The target was an NmrA-like domain from Pentapetalae.

Target sequence: MTENSKILIIEVTGNLGHEIAKASLQYSHPTFTLVRDSAFSDPLKSLKLQSLQNFGATLFKGSLEDEASLIEAVKKVDGVICTVSAKQVLDQKLLIKVIKQVGSIRF

Starting nanobody, numbered sequentially along the chain: DVQLVESGGGLVHPGGSLRLSCAASGRTSSIAHMGWFRQAPGKDREFVAAISRSNGNTYYADSVQGRFTISRDNDKNSVYLQMNSLKPEDTAVYYCAAFVYDSSYYYYRYSLYWGRGTQVTVSS

Predicted complex (target, then binder):
């Protein structure tokens, strides 16, 4: 049996991230994202997340600031796509640390 | 499960007003938000307005901002949409929606519940 790469996409409620997540699901990649509790306070973000869930996405609890959640999510996937803006690239330091620490990410 | 029953639709002339009501029953304690969507013939269902159950924050589509007001009555598990200055382009079936989510140790799951809809027609 052949199984497509599992992809973690970080920040799927912005326009780019949402479109990348939809494309990943359309190409039959098992698709995962991190969702923090605050996403539930915005019904427009909730609609995007609910749509992805209906297409088969898995919504992990966590955030870029939560190392334990990042470790658990990164362990379950083969690749990570992070769509945060260039101004937020420094917020990715913990993600980069976790990717190196887990050591199984191929892209 | 959550059940939603809308009322208040009808026919009105341009510039008129209508007030829609939606009552929720069932597992209402799990509702995070309630709101309204609408669907005109031949178009996709679109967001109109929502209100958070916990803090009362409101959200509006740009096309209705300033004309529509969403409000709530938590004791009756109900939300209301006051629609003023109605235009022919507001003609649609209006659906009440309830956003429910559950969480486990690692995951979230969303459920979106819909009412049957109530027709709003704005015509001369």
């Amino acid at each position: 049996m052949t199984e497509n790469s599992k992809i973690l996409i970080i920040e799927v409620t912005g326009n780019l991230g949402h479109e990348i997540a939809k494309a990943s699901l359309q190409y039959s990649h098992p698709t995962f994202t991190l969702v923090r509790d605050s996403a539930f306070s915005d019904p427009l973000k909730s609609l995007k997340l609910q749509s992805l869930q209906n297409f088969g996405a898995t919504l992990f609890k966590g955030s870029l600031e939560d190392e334990a959640s990042l470790i658990e999510a990164v362990k379950k996937v083969d690749g990570v796509i992070c769509t945060v803006s260039a101004k937020q690239v420094l917020d990715q330091k913990l993600l980069i640390k976790v990717i190196k620490q887990v050591g199984s990410i191929r892209f | 499960d959550v059940q939603l029953v809308e009322s208040g639709g009808g026919l009105v002339h341009p510039g008129g007003s209508l007030r829609l009501s939606c009552a929720a029953s069932g597992r209402t304690s799990s509702i995070a938000h309630m709101g309204w969507f609408r669907q005109a013939p031949g178009k996709d269902r679109e967001f109109v307005a929502a209100i958070s159950r916990s803090n009362g924050n409101t959200y509006y589509a740009d096309s209705v901002q300033g004309r529509f007001t969403i409000s709530r009555d938590n004791d009756k598990n109900s939300v209301y949409l006051q629609m003023n200055s109605l235009k022919p382009e507001d003609t649609a079936v209006y659906y009440c929606a309830a956003f429910v989510y559950d969480s486990s140790y690692y995951y979230y799951r969303y459920s979106l519940y819909w009412g049957r809809g109530t027709q709003v027609t704005v015509s001369s």

All structures here were modelled, so every effect on binding is a prediction, not a measurement.

The first step, Y105K+Y110K, replaced two tyrosines in the nanobody's CDR3. Y105 only grazed target K61, while Y110 lay against target F40, S46, L49 and Q50, its backbone hydrogen-bonded to Q53. The predicted effect was negative. The new design could not be placed reliably on the target, so its contacts were unknown. A charge at 110 may have suited the partly nonpolar surface poorly.

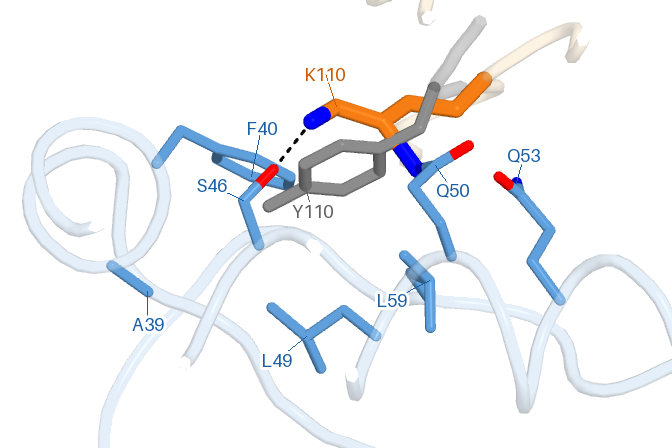
Y110K near target F40, S46, L49, Q50 and Q53, with the old side chain gray, the new one orange and target residues blue. These views use one predicted model apiece and draw its polar contacts as dashes; only those that persist from model to model count as bonds in the text.

Y101F+Y105L altered a CDR3 ring resting on target F40 and the tyrosine skimming target K61. Predicted affinity hardly moved. Both contacts persisted, suggesting that neither hydroxyl mattered much in this setting.

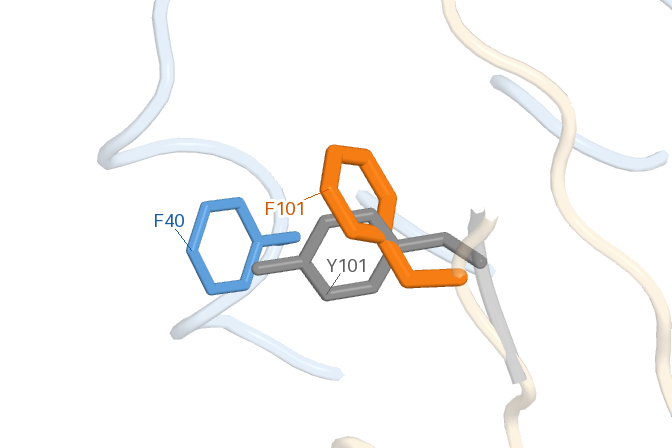
Y101F beside target F40.

Next came Y108W+Y110F. Y108, also in CDR3, touched target V35, F40 and K61, hydrogen-bonded to D37 and paired its backbone with that of L59, in a target strand. Y110 covered the patch around target F40 and L49. The modelled interface improved, and this became the parent sequence. W108 kept the backbone pairing, packed against target D37 and traded its hydrogen bond there for one to the backbone of V35. F110 added contact with target L59. Fuller nonpolar packing was a plausible cause, though the two contributions could not be separated.

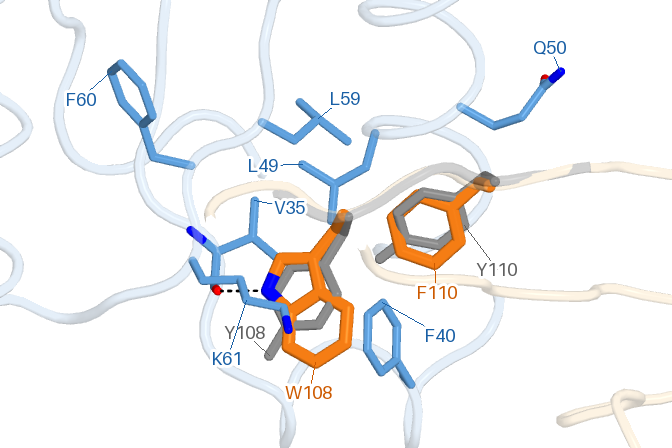
Y108W+Y110F among target V35, F40, L49, Q50, L59 and K61.

Y101F+Y107E involved the ring on target F40 and a CDR3 tyrosine lying across target strand residues T58 and F60. The score showed no real difference, and the parent sequence stayed. F101 and E107 kept those contacts, although binder L112 lost target Q50. Glutamate's methylene groups may have replaced some of the ring's packing.

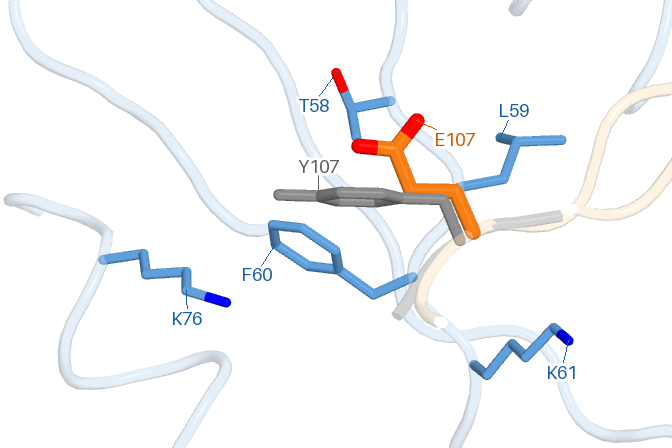
Y107E with target T58, L59, F60, K61 and K76.

W108F+L112I replaced the indole bonded to the backbone of target V35 and the CDR3 leucine against target Q50. Predicted affinity fell. I112 still met Q50 and F108 preserved the packing, but the V35 bond vanished and binder H33, in CDR1, lost target P43. Position 108 probably benefited from a hydrogen-bond donor, which phenylalanine's side chain lacks.

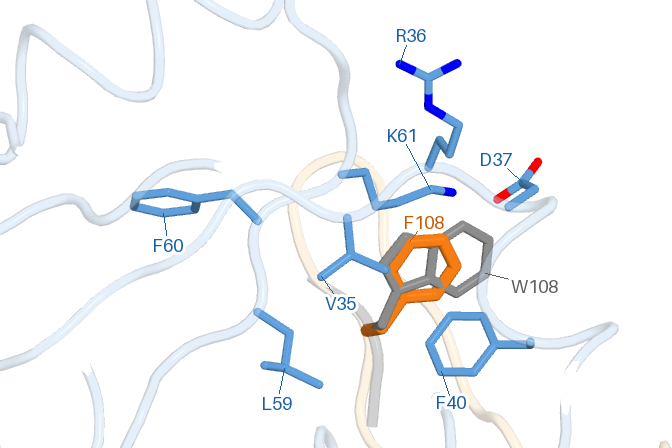
W108F near target V35, D37, F40, L59 and K61.

In S103Y+Y106L, both CDR3 residues had been hydrogen-bonded to target K61, S103 through its side chain and Y106 through its backbone. The pair was inferior by the score. L106 kept the backbone bond, whereas Y103 merely leaned on the lysine. The lost bond or the smaller side chain at 106 might have been responsible.

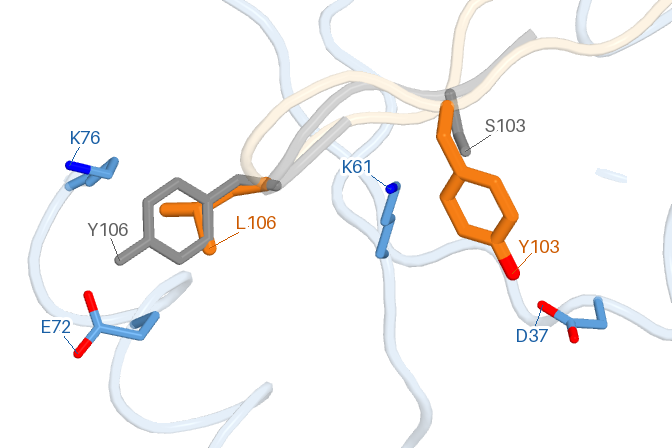
S103Y+Y106L with target D37, K61, E72 and K76.

F99W+F110V changed two CDR3 rings facing a target helix. F99 touched target S46 and L47, and F110 spanned F40, S46, L49, Q50 and L59. Predicted affinity rose, and both replacements were carried forward. W99 packed against target P43 and hydrogen-bonded to its backbone. V110 retained only target F40, Q50 and the backbone bond to Q53. Meanwhile, binder Y101 gained hydrogen bonds to target S46 and the backbone of F40. The smaller valine may have made room for this more polar arrangement.

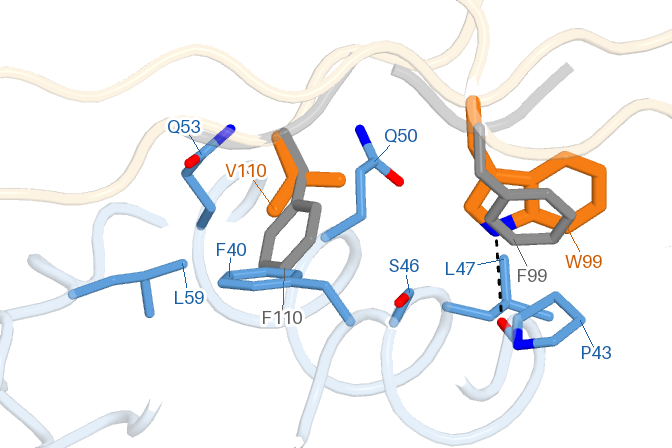
F99W+F110V with target F40, P43, S46, L47, Q50 and Q53.

Y101T+L112F then replaced that tyrosine, bonded to target F40 and S46, and the leucine on target Q50. The predicted effect was neutral, and neither was kept. T101 touched F40 but formed neither bond, while F112 spread over target S46, L47 and Q50. The added packing possibly offset the loss.

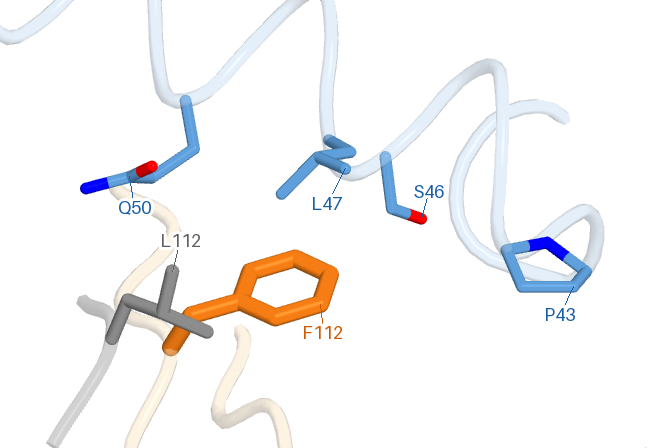
L112F beside target P43, S46, L47 and Q50.

S103R+Y107N exchanged the serine bonded to target K61 and the ring covering target T58 and F60. The modelled interface deteriorated. R103 found no stable partner, and N107 only brushed target residues 58 to 61, although binder Y59 gained target D42. Asparagine was probably too short and polar to cover the strand, and arginine may have been repelled by K61.

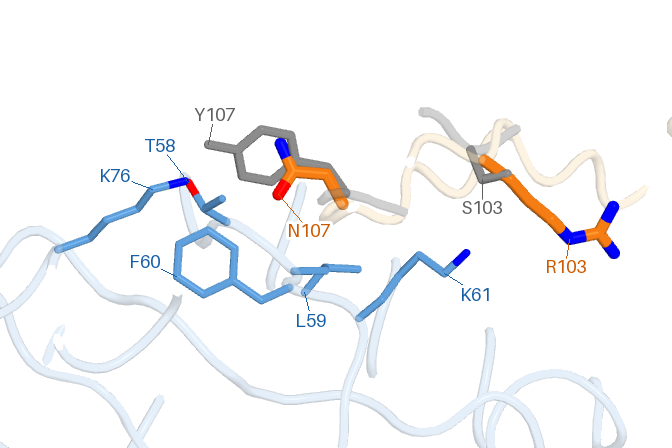
S103R+Y107N near target T58, F60 and K61.

A50L+Y107V combined a CDR2 position, where alanine touched target P43, with the tyrosine on target T58 and F60. Predicted affinity declined. V107 reached only F60. L50 still met P43, and binder H33 and S52 gained contacts, but binder framework residues F37 and F47 lost target L47 and L44, respectively. Binder W99 also lost its bond to P43. The larger leucine seemed to push the target helix off the framework.

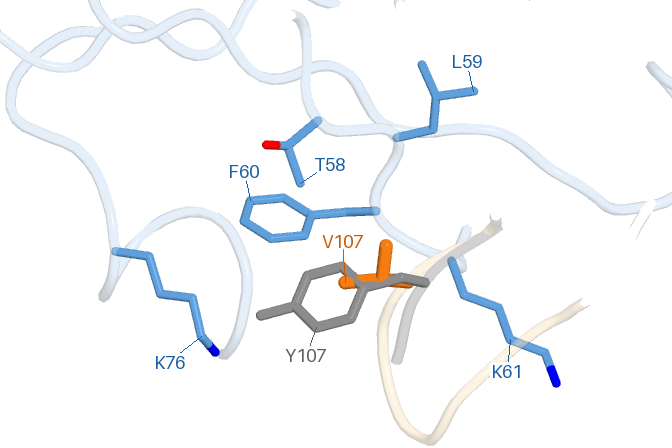
Y107V with target T58, F60 and K76.

A50L+R109S paired the same replacement against target P43 with removal of a CDR3 arginine that scarcely reached target Q53. The predicted effect was strongly negative. S109 remained peripheral, and the framework contacts and binder W99's bond disappeared again, despite new hydrogen bonds from binder H33 and N55. Crowding at 50 was again likely, but the contacts did not explain the greater size of this drop.

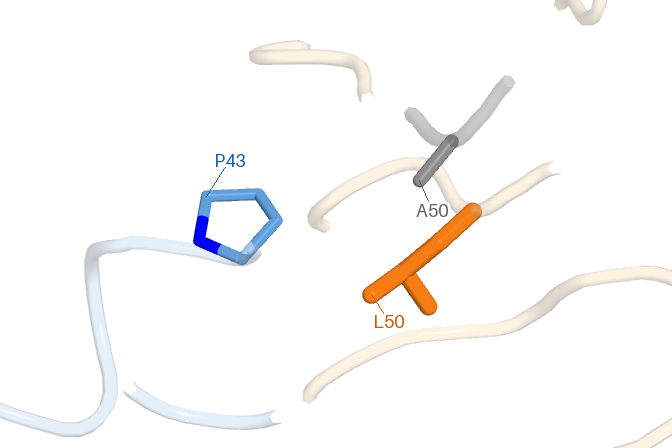
A50L against target P43.

In A50L+Y106F, the alanine on target P43 changed along with the tyrosine whose backbone paired with target K61. The design scored as inferior to the parent sequence. F106 kept the pairing and touched target E72, yet the same framework contacts and W99 bond were missing. Their loss with three different partner replacements pointed to L50, although it was never tried alone.

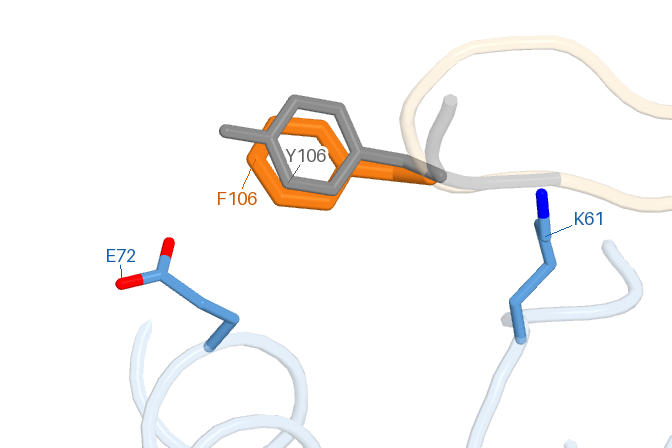
Y106F beside target K61 and E72.

S103P+R109N replaced the serine bonded to target K61 and the arginine at the edge of target Q53. Predicted affinity held level, leaving the parent sequence in place. P103 rested on K61, and N109 hydrogen-bonded to Q53. One polar contact may have compensated for the other.

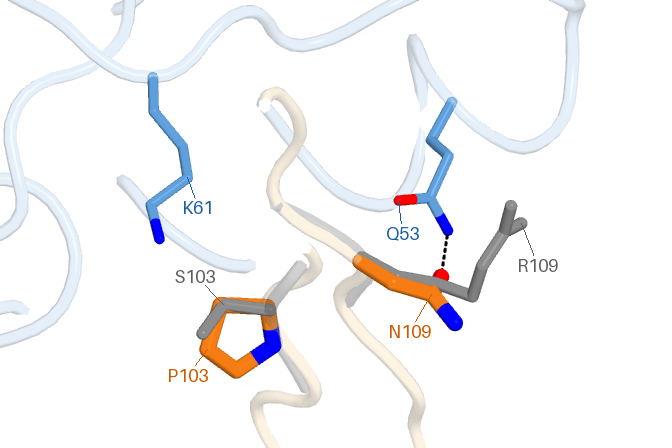
S103P+R109N with target Q53 and K61.

Y59M+Y107M substituted methionine for a CDR2 tyrosine on target P43 and for the tyrosine on target T58 and F60. The modelled interface worsened. M107 preserved its contacts, but M59 shifted to target L44 and L47, binder F47 moved from L44 to L47, and binder W99 lost P43 altogether. Disturbed packing around the proline was the likelier cause.

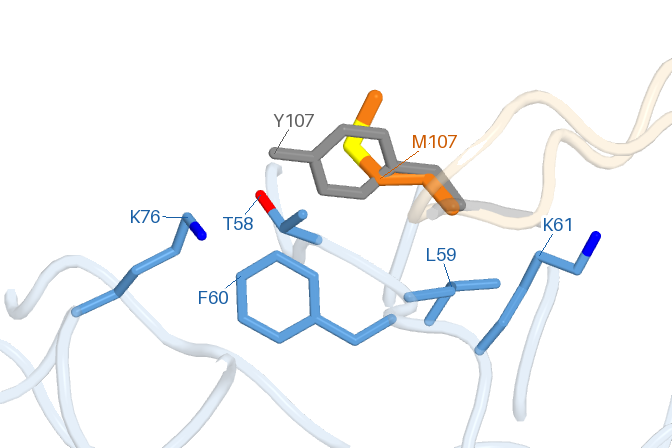
Y107M near target T58, F60 and K61.

Y105G+W108R removed the ring skimming target K61 and the indole that lay among target V35, D37, F40, L59 and K61. The result was superior by the score and became the parent sequence. R108 formed a salt bridge with target D37, keeping the packing on F40 and K61 and the backbone pairing with L59. G105 made no lasting contact. Binder Y106 gained target F60 and S69, and V110 gained L49, while binder S103 and S104 lost their bonds to K61. Charge pairing probably helped, and glycine may have let the loop settle differently.

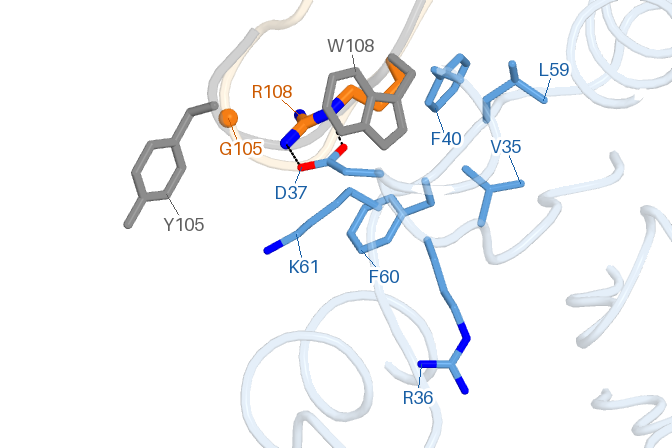
Y105G+W108R with target V35, D37, F40, L59 and K61.

Y107S+L112D replaced the ring on target T58 and F60 and the leucine on target Q50. Predicted affinity fell sharply. S107 barely reached target L59. D112 and binder W99 both hydrogen-bonded to Q50, but W99 left target P43 and binder H33 lost target S41. The new bonds apparently could not make up for weaker packing on both strand and helix.

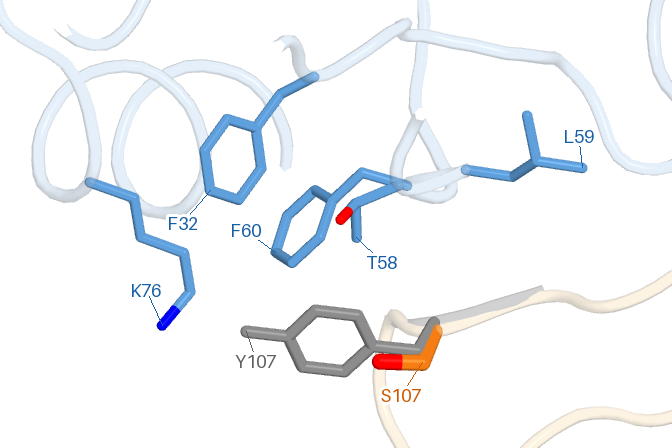
Y107S with target T58, L59 and F60.

The best design overall carried F99W+Y105G+Y108R+Y110V. It was far superior to the start by the score, with moderate confidence in its modelled interface.

Final sequence: DVQLVESGGGLVHPGGSLRLSCAASGRTSSIAHMGWFRQAPGKDREFVAAISRSNGNTYYADSVQGRFTISRDNDKNSVYLQMNSLKPEDTAVYYCAAWVYDSSGYYRRVSLYWGRGTQVTVSS

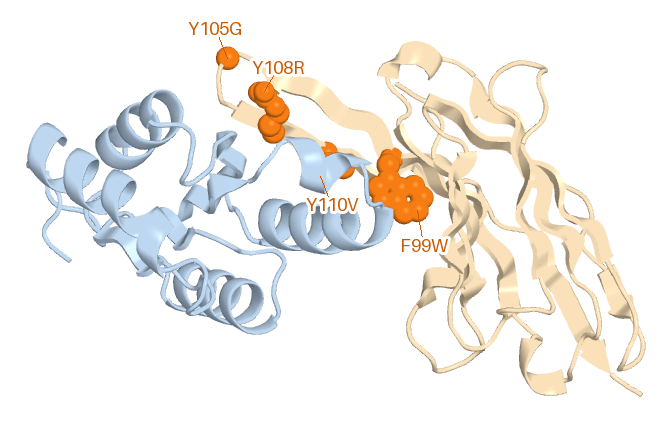
The final complex, with the target pale blue, the binder pale orange and side chains that differ from the start as orange spheres.

The predictions favored a binder that held both the target's helical surface from F40 to Q53 and its strand from T58 to K61. Around target P43, they favored a small binder residue at 50, tyrosine at 59 and tryptophan at 99, with H33 and Y101 bonding to the backbone of target F40. Framework F37 and F47 covered target L47 and L44. Uncharged, nonpolar side chains suited binder positions 110 and 112, and valine was large enough at 110.

Along the strand, the backbones of binder 106 and 108 paired with target K61 and L59. Position 108 did best with a long side chain able to donate hydrogen bonds, especially arginine facing target D37. Position 107 favored enough length to cover target T58 and F60, as tyrosine did and glutamate could, while 105 needed no side chain. The features to avoid were bulk at 50, short side chains at 107, phenylalanine at 108 and, less certainly, methionine at 59 or a charge at 110 or 112. Since all replacements came in pairs, each of these preferences remained an inference.